Researcher: The target is 6-carboxy-5,6,7,8-tetrahydropterin synthase.

Target sequence: MSISVTLSFRWPMGHRILGLEGEGSKCRNIHGHNWTADVELPNDDGELEFGEVKRALGDWIEGVLDHGFLVEDSDPFRAYLMEHELKHYTIVGPPTTEAVCELLAHQCHRLLHVSPLKVHVLEGYRNAATWYQDVTLKGFR

Starting minibinder: MSEKEKIKKIKEKFQKKAKELAKELPEEKRPLVLEKFSKIRLFDPDDLDISYEFRVFRVKRFVESLK

Folding the sequences together gives this model.
């Protein structure tokens, strides 16, 4: 892979992570961040339509995540969000920064039929996670 | 079938499929696949088939990279 393009997104979203102990236990409280994501897509043949791809993923983020709450399926807060018709998206397992990386890679697959090379998510200003495409370096074979 | 049961069934189906796909590799490389995909993350419990498909796609891509 020699050519790639990076699409950037920013949105506010709430979440919490249940079951953490010690220093991480404060994350069990309902809270939110300004999230940013950089999604690196392959484009070796230059065929990627930037505007359409950015719009498709951006429209999904805006429609589904933006100003909403990312909730674990077993979190009792999910029932409250549903009862009060508050915007949320449910995932199976803890809604960590790593989970957001994987979620965006999932949406690239679902919406664009493309696996990103890399997804970098920043939670606020300092906490980040990066997901990489599941491959090894061919040169070692 | 309850949501919890659907989630359990999809996780079991994925683990079985990942083990099957790893058999395309020599025995010494199979643990690399199984360890990398020992935990799975699913999204949208109302559409678990799409999460499963993405996970299988990831395993296949990784297996090919080890060949």
């Amino acid at each position: 892979m020699s050519i790639s393009v990076t699409l950037s997104f920013r949105w506010p979203m709430g979440h919490r992570i249940l079951g953490l102990e010690g220093e991480g236990s404060k994350c069990r409280n309902i809270h939110g961040h300004n999230w940013t994501a950089d999604v690196e897509l392959p484009n070796d043949d230059g065929e990627l339509e930037f505007g359409e791809v950015k719009r498709a993923l951006g429209d999904w983020i805006e429609g589904v995540l933006d100003h909403g709450f990312l909730v674990e399926d077993s979190d009792p807060f999910r029932a409250y969000l549903m009862e009060h018709e508050l915007k949320h998206y449910t995932i199976v397992g803890p809604p960590t920064t790593e989970a957001v990386c994987e979620l965006l890679a999932h949406q690239c697959h679902r919406l664009l039929h493309v696996s990103p090379l890399k997804v970098h998510v920043l939670e606020g200003y300092r906490n980040a996670a990066t997901w990489y495409q599941d491959v090894t370096l061919k040169g070692f074979r | 079938m309850s949501e919890k049961e659907k989630i359990k069934k999809i996780k079991e189906k994925f683990q079985k499929k990942a083990k099957e796909l790893a058999k395309e590799l020599p025995e010494e490389k199979r643990p690399l696949v199984l360890e990398k995909f020992s935990k799975i993350r699913l999204f949208d419990p109302d559409d678990l088939d799409i999460s499963y498909e993405f996970r299988v796609f990831r395993v296949k891509r990784f297996v090919e990279s080890l060949k």

Modeller: Every structure and effect on binding here is computed, not measured.

Researcher: The first step is F43→N. This binder loop residue packs against the target's I91, E102, L103 and H106.

Modeller: The mutant is predicted to bind far worse, with no reliable placement on the target. A small polar amide probably cannot replace a ring nestled between strand and helix. The starting design remains the parent.

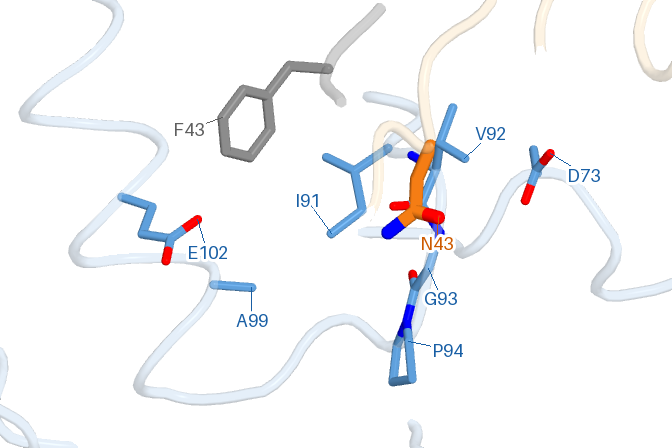
F43→N overlaid on the parent's pose near I91 and E102, with the old side chain gray, the new orange and target residues blue. Only one of the repeated predictions is pictured each time, with dashes for its possible hydrogen bonds; only those that persist from model to model count as bonds in the text.

Researcher: What about R61→N in binder helix 3? The arginine hydrogen-bonds to the target's Q133 and lies against Q133 and V135.

Modeller: It is a poorer predicted binder. Asparagine only grazes the target's D134, and binder S65 loses a hydrogen bond to T136. The shorter side chain likely lacks the reach.

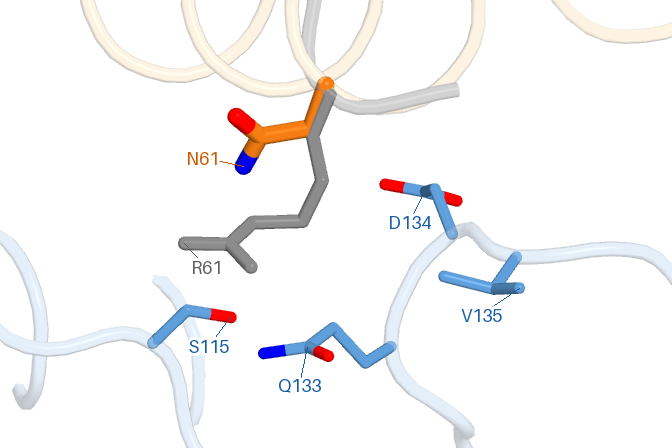
R61→N beside the target's Q133, D134 and V135.

Researcher: And L66→Q, where the end of that helix rests on the target's T136?

Modeller: Predicted binding is about the same, so the parent stays. Glutamine hardly touches T136 and binder S65 loses its hydrogen bonds there, suggesting these edge contacts are dispensable.

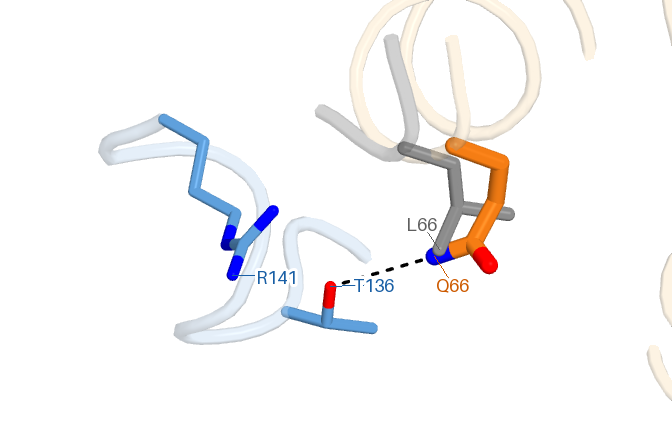
L66→Q with the target's T136 and R141.

Researcher: Suppose L66→Q comes with L42→W and F54→H. Binder loop residue L42 packs on the target's V92 and pairs with its backbone, while F54, in helix 3, covers the target's A105, H106 and H109.

Modeller: That combination is predicted to bind far worse and has no dependable pose. Since L66→Q was neutral alone, suspicion falls on the other two, but this step cannot separate them.

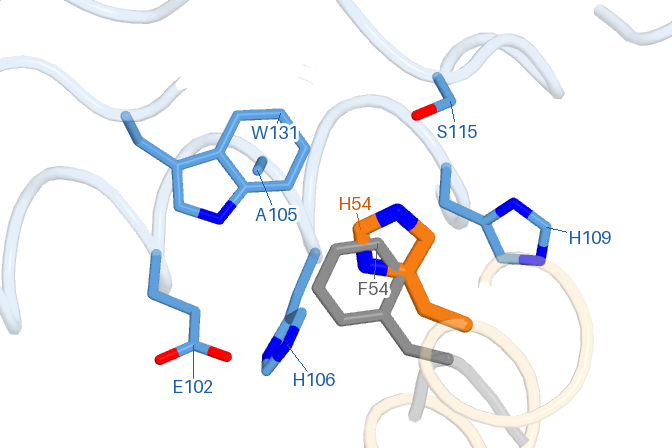
F54→H near the target's A105, H106 and H109.

Researcher: What does F54→S do alone, on that same patch of target helix?

Modeller: It gives a far poorer predicted binder, again without a trustworthy pose. Serine presumably leaves bare the surface that the large nonpolar ring covered.

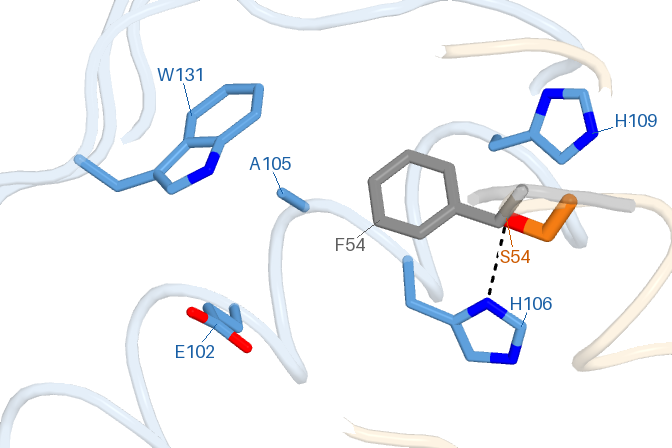
F54→S facing the target's A105, H106 and H109.

Researcher: Next is D44→T in the binder loop. The aspartate touches the target's Y89 and makes a backbone hydrogen bond with T90.

Modeller: This is predicted to bind worse. Threonine keeps Y89, but the backbone bonds to T90 and V92 disappear, and binder L42 shifts toward the target's I91, E102 and L103. The branched side chain may distort the loop.

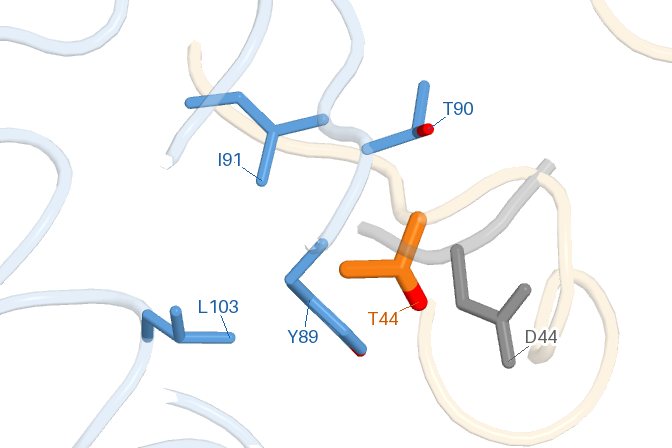
D44→T beside the target's Y89, T90 and I91.

Researcher: How about I50→D in helix 3? The isoleucine leans on the target's H106 and R110.

Modeller: It is a better predicted binder and becomes the parent. Aspartate still touches R110 and hydrogen-bonds to H106. An acid plausibly suits these polar, basic neighbors, though no salt bridge appears.

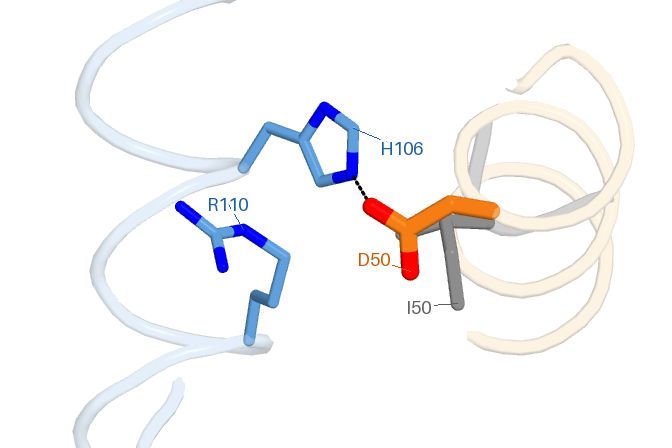
I50→D with the target's H106 and R110.

Researcher: In this parent, binder F43 touches the target's Y89 as well as I91, E102, L103 and H106. What happens with F43→Y?

Modeller: The design is predicted to bind far worse. Tyrosine hydrogen-bonds to E102 and the A99 backbone but loses Y89 and H106. The site seems to accommodate the extra hydroxyl poorly, even with partners available.

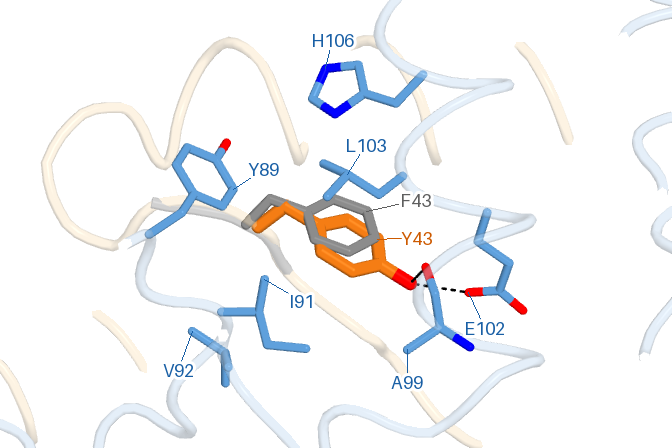
F43→Y among the target's I91, A99, E102 and L103.

Researcher: And F43→R, at the same site between the target's strand and helix?

Modeller: Another far poorer predicted binder, with no settled pose. Putting a charge against I91 and L103 is probably costly, despite E102 nearby.

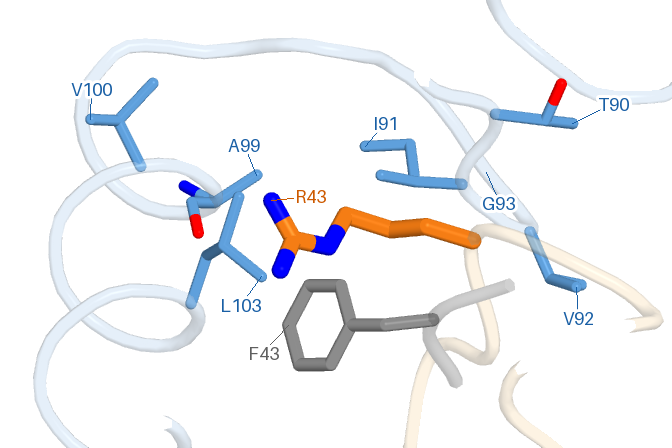
F43→R overlaid on the parent's pose near the target's I91, A99 and L103.

Researcher: In binder helix 1, E3 forms a salt bridge with the target's R78 and sits near the like-charged D73. What about E3→R?

Modeller: It is predicted to bind far worse. Arginine bridges to D73 but now faces R78, and binder F37 loses contact with the target's D134. Pairing with R78 may matter more, although the contacts do not explain so large a drop.

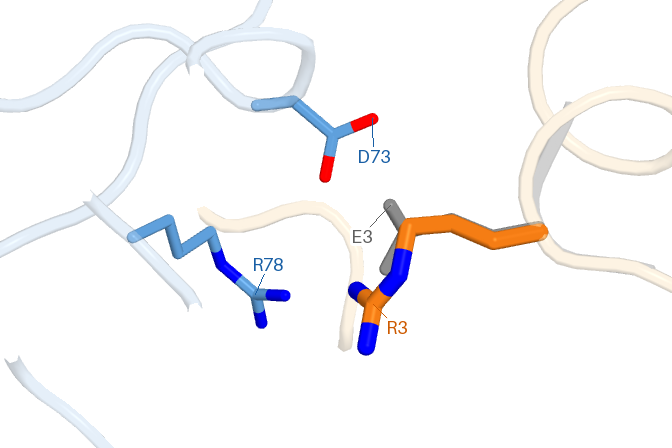
E3→R with the target's D73 and R78.

Researcher: Consider F43→Y with R58→E and R61→I. Binder F43 fills its usual site, R58 touches the target's W131 and salt-bridges to D134, and R61 holds Q133 and V135.

Modeller: Together they make a far poorer predicted binder. Tyrosine keeps the ring's contacts and hydrogen-bonds to E102 and L103. E58 hydrogen-bonds to W131 but loses the salt bridge, while I61 packs on D134 and V135. F43→Y alone was already very damaging, so the others' share is unknown.

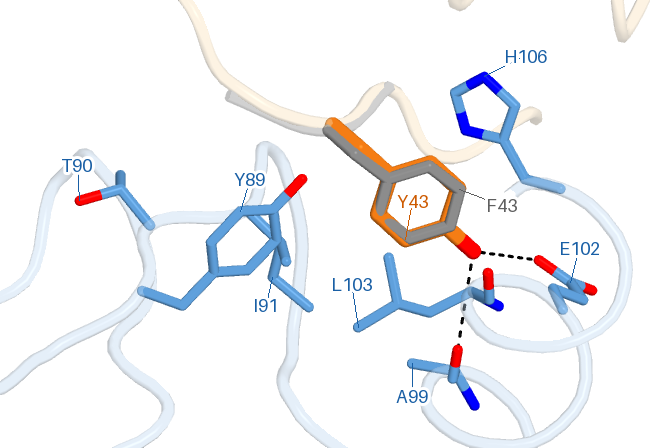
F43→Y surrounded by the target's Y89, I91, E102, L103 and H106.

Researcher: What of E3→D, F43→L and S65→P? Binder E3 pairs with the target's R78, F43 sits against I91 and L103, and S65 touches V135 and hydrogen-bonds to T136.

Modeller: This variant is predicted to bind far worse, and its placement is uncertain. Leucine may underfill the ring's site and proline may disrupt helix 3, but no single mutation can be blamed.

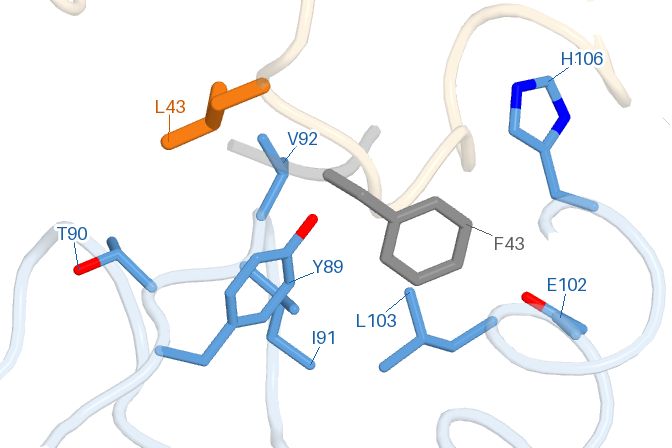
F43→L near the target's I91, L103 and H106.

Researcher: Now D49→E, R55→I and F57→A, all in helix 3. D49 has no steady target contact, R55 salt-bridges to the target's E102, and F57 lies on H109 and S115.

Modeller: The trio is predicted to bind better, and all three pass into the parent. Neither E49 nor I55 makes steady contact, and A57 just brushes H109. Binder F43 gains a backbone bond with the target's V92 as D44 loses its bond with T90, and D50 now bonds to H106 through backbone. The binder may seat differently, but no one mutation earns the credit.

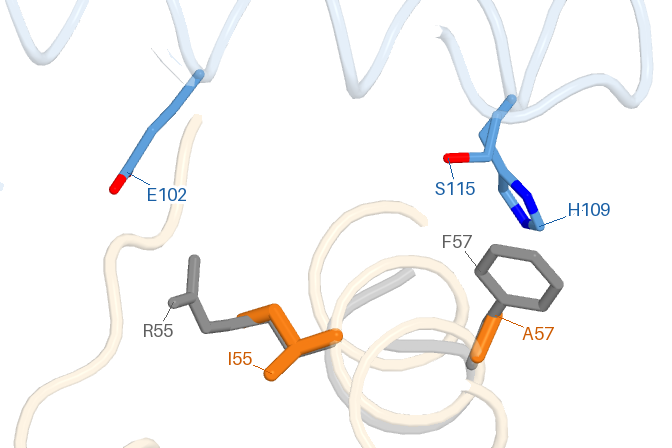
F57→A and R55→I with the target's E102, H109 and S115.

Researcher: How does F62→Y fare? This helix 3 ring packs on the target's D134 and V135, with a backbone bond to D134.

Modeller: Predicted binding hardly changes, and the parent keeps F62. Tyrosine retains the packing without the backbone bond. Its hydroxyl probably finds room beside this target loop.

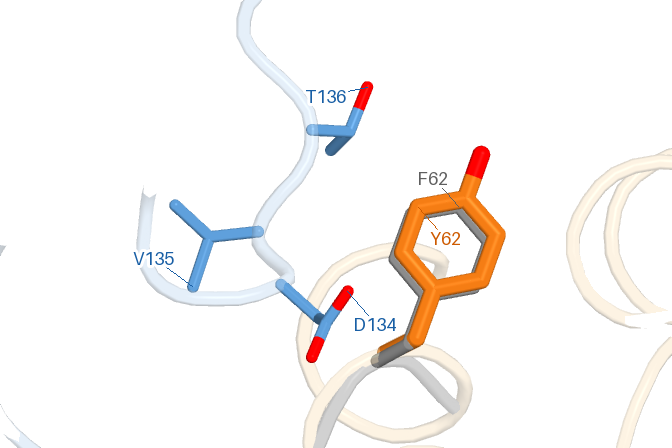
F62→Y beside the target's D134, V135 and T136.

Researcher: Binder I55 has no steady partner on the target. What about I55→Q?

Modeller: It is a better predicted binder and is carried forward. Glutamine hydrogen-bonds to the target's E102. Binder F54 also reaches E102 and S65 gains a bond to T136, while R58 leaves W131. A polar amide likely suits the neighboring acid better than isoleucine does.

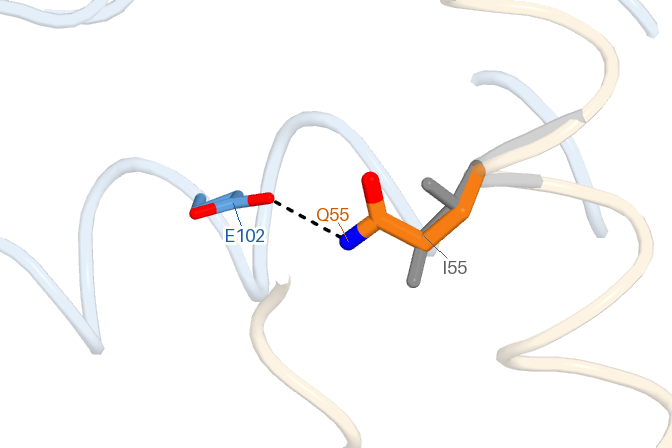
I55→Q with the target's E102.

Researcher: And L42→T, where the binder loop packs on the target's V92 and pairs with its backbone?

Modeller: That is predicted to bind far worse. Threonine gives up V92, instead touching A99 and E102 and hydrogen-bonding to the latter. As with D44→T, losing the backbone pairing suggests the loop has slipped out of register.

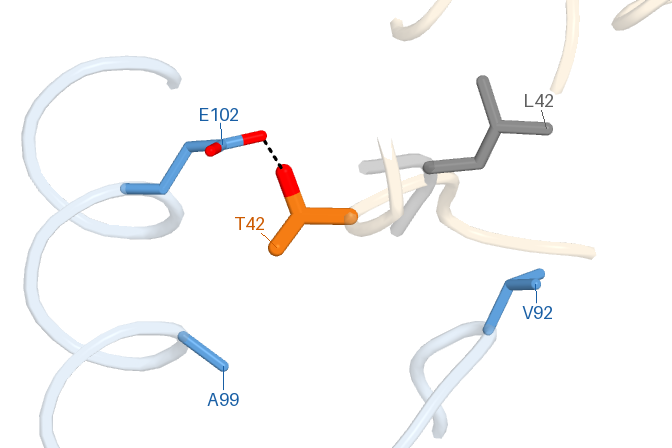
L42→T near the target's V92, A99 and E102.

Researcher: What if D50→I restores the original residue? The aspartate now touches only the target's R110.

Modeller: The two are about equal as predicted binders, so D50 stays. Isoleucine also packs on R110, and binder S51 picks up a hydrogen bond to the target's H106. Aspartate's earlier advantage apparently depends on its surroundings.

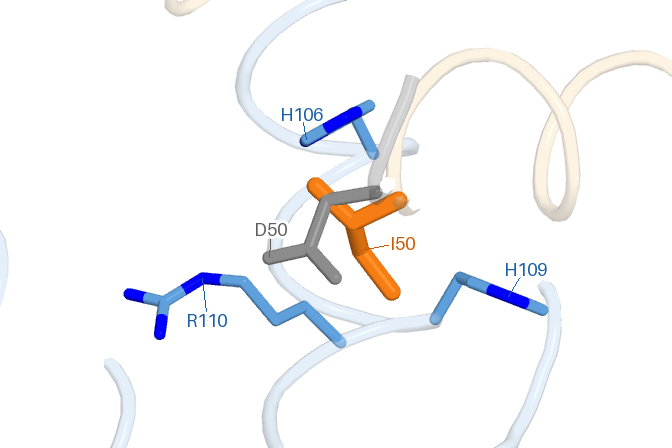
D50→I with the target's H106, H109 and R110.

Researcher: Does K67→R matter? This terminal binder lysine only skims the target's K138.

Modeller: Predicted binding is essentially unchanged, and the parent stands. Arginine has no lasting contact, as might be expected at a loose chain end.

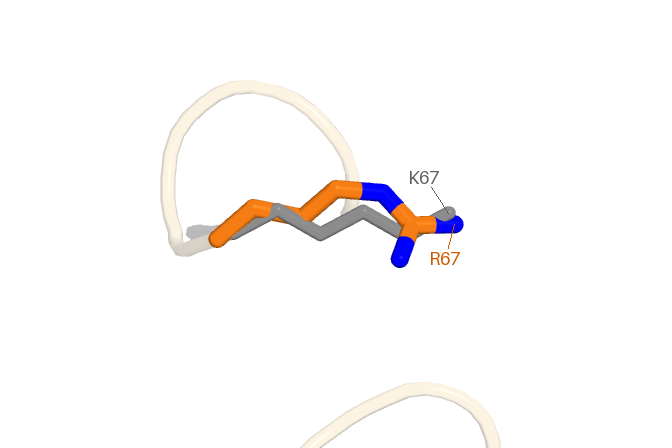
K67→R, with no target residue close enough to draw.

Researcher: And R41→K in the binder loop? The arginine packs on the target's A99 and E102 and salt-bridges to E102.

Modeller: It is predicted to bind about as well, so R41 is retained. Lysine hydrogen-bonds to the backbone of the target's V92 and P94, perhaps offsetting the lost bridge.

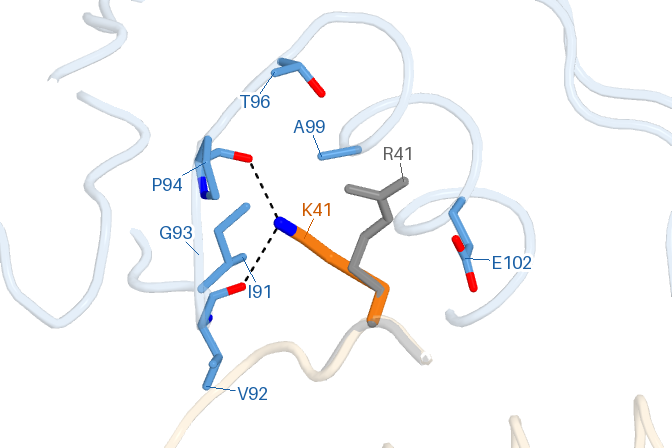
R41→K among the target's V92, P94, A99 and E102.

Researcher: Which design is best overall?

Modeller: The parent carrying D49→E, I50→D, R55→Q and F57→A. It is predicted to bind far better than the start, with a confidently modelled interface.

Final sequence: MSEKEKIKKIKEKFQKKAKELAKELPEEKRPLVLEKFSKIRLFDPDDLEDSYEFQVARVKRFVESLK

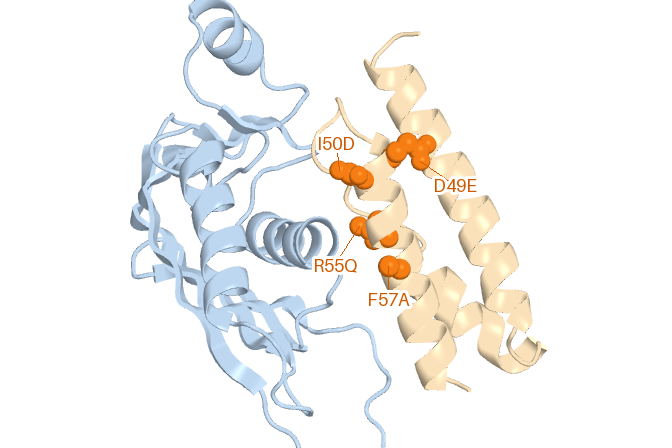
The final complex, with the target pale blue, the binder pale orange and changed side chains as orange spheres.

Researcher: What does this target want from a binder?

Modeller: The predictions favor two phenylalanine anchors, F43 against the target's I91, E102, L103 and H106, and F54 across A105, H106 and H109. They favor L42 and D44 flanking the first anchor, with the loop backbone paired to the target's V92. Around this core they prefer an acid at binder position 3 facing R78, glutamine at 55 for E102, and a long arginine at 61 reaching Q133 and V135. Binder R58 bridges to the target's E102 and D134, but is never changed alone.

Binder positions 41, 50, 62, 66 and 67 tolerate the alternatives tried, and 57 needs no ring. The predictions argue against polar or charged replacements for the anchors, even tyrosine at 43, against threonine at 42 or 44, and against reversing the charge at 3.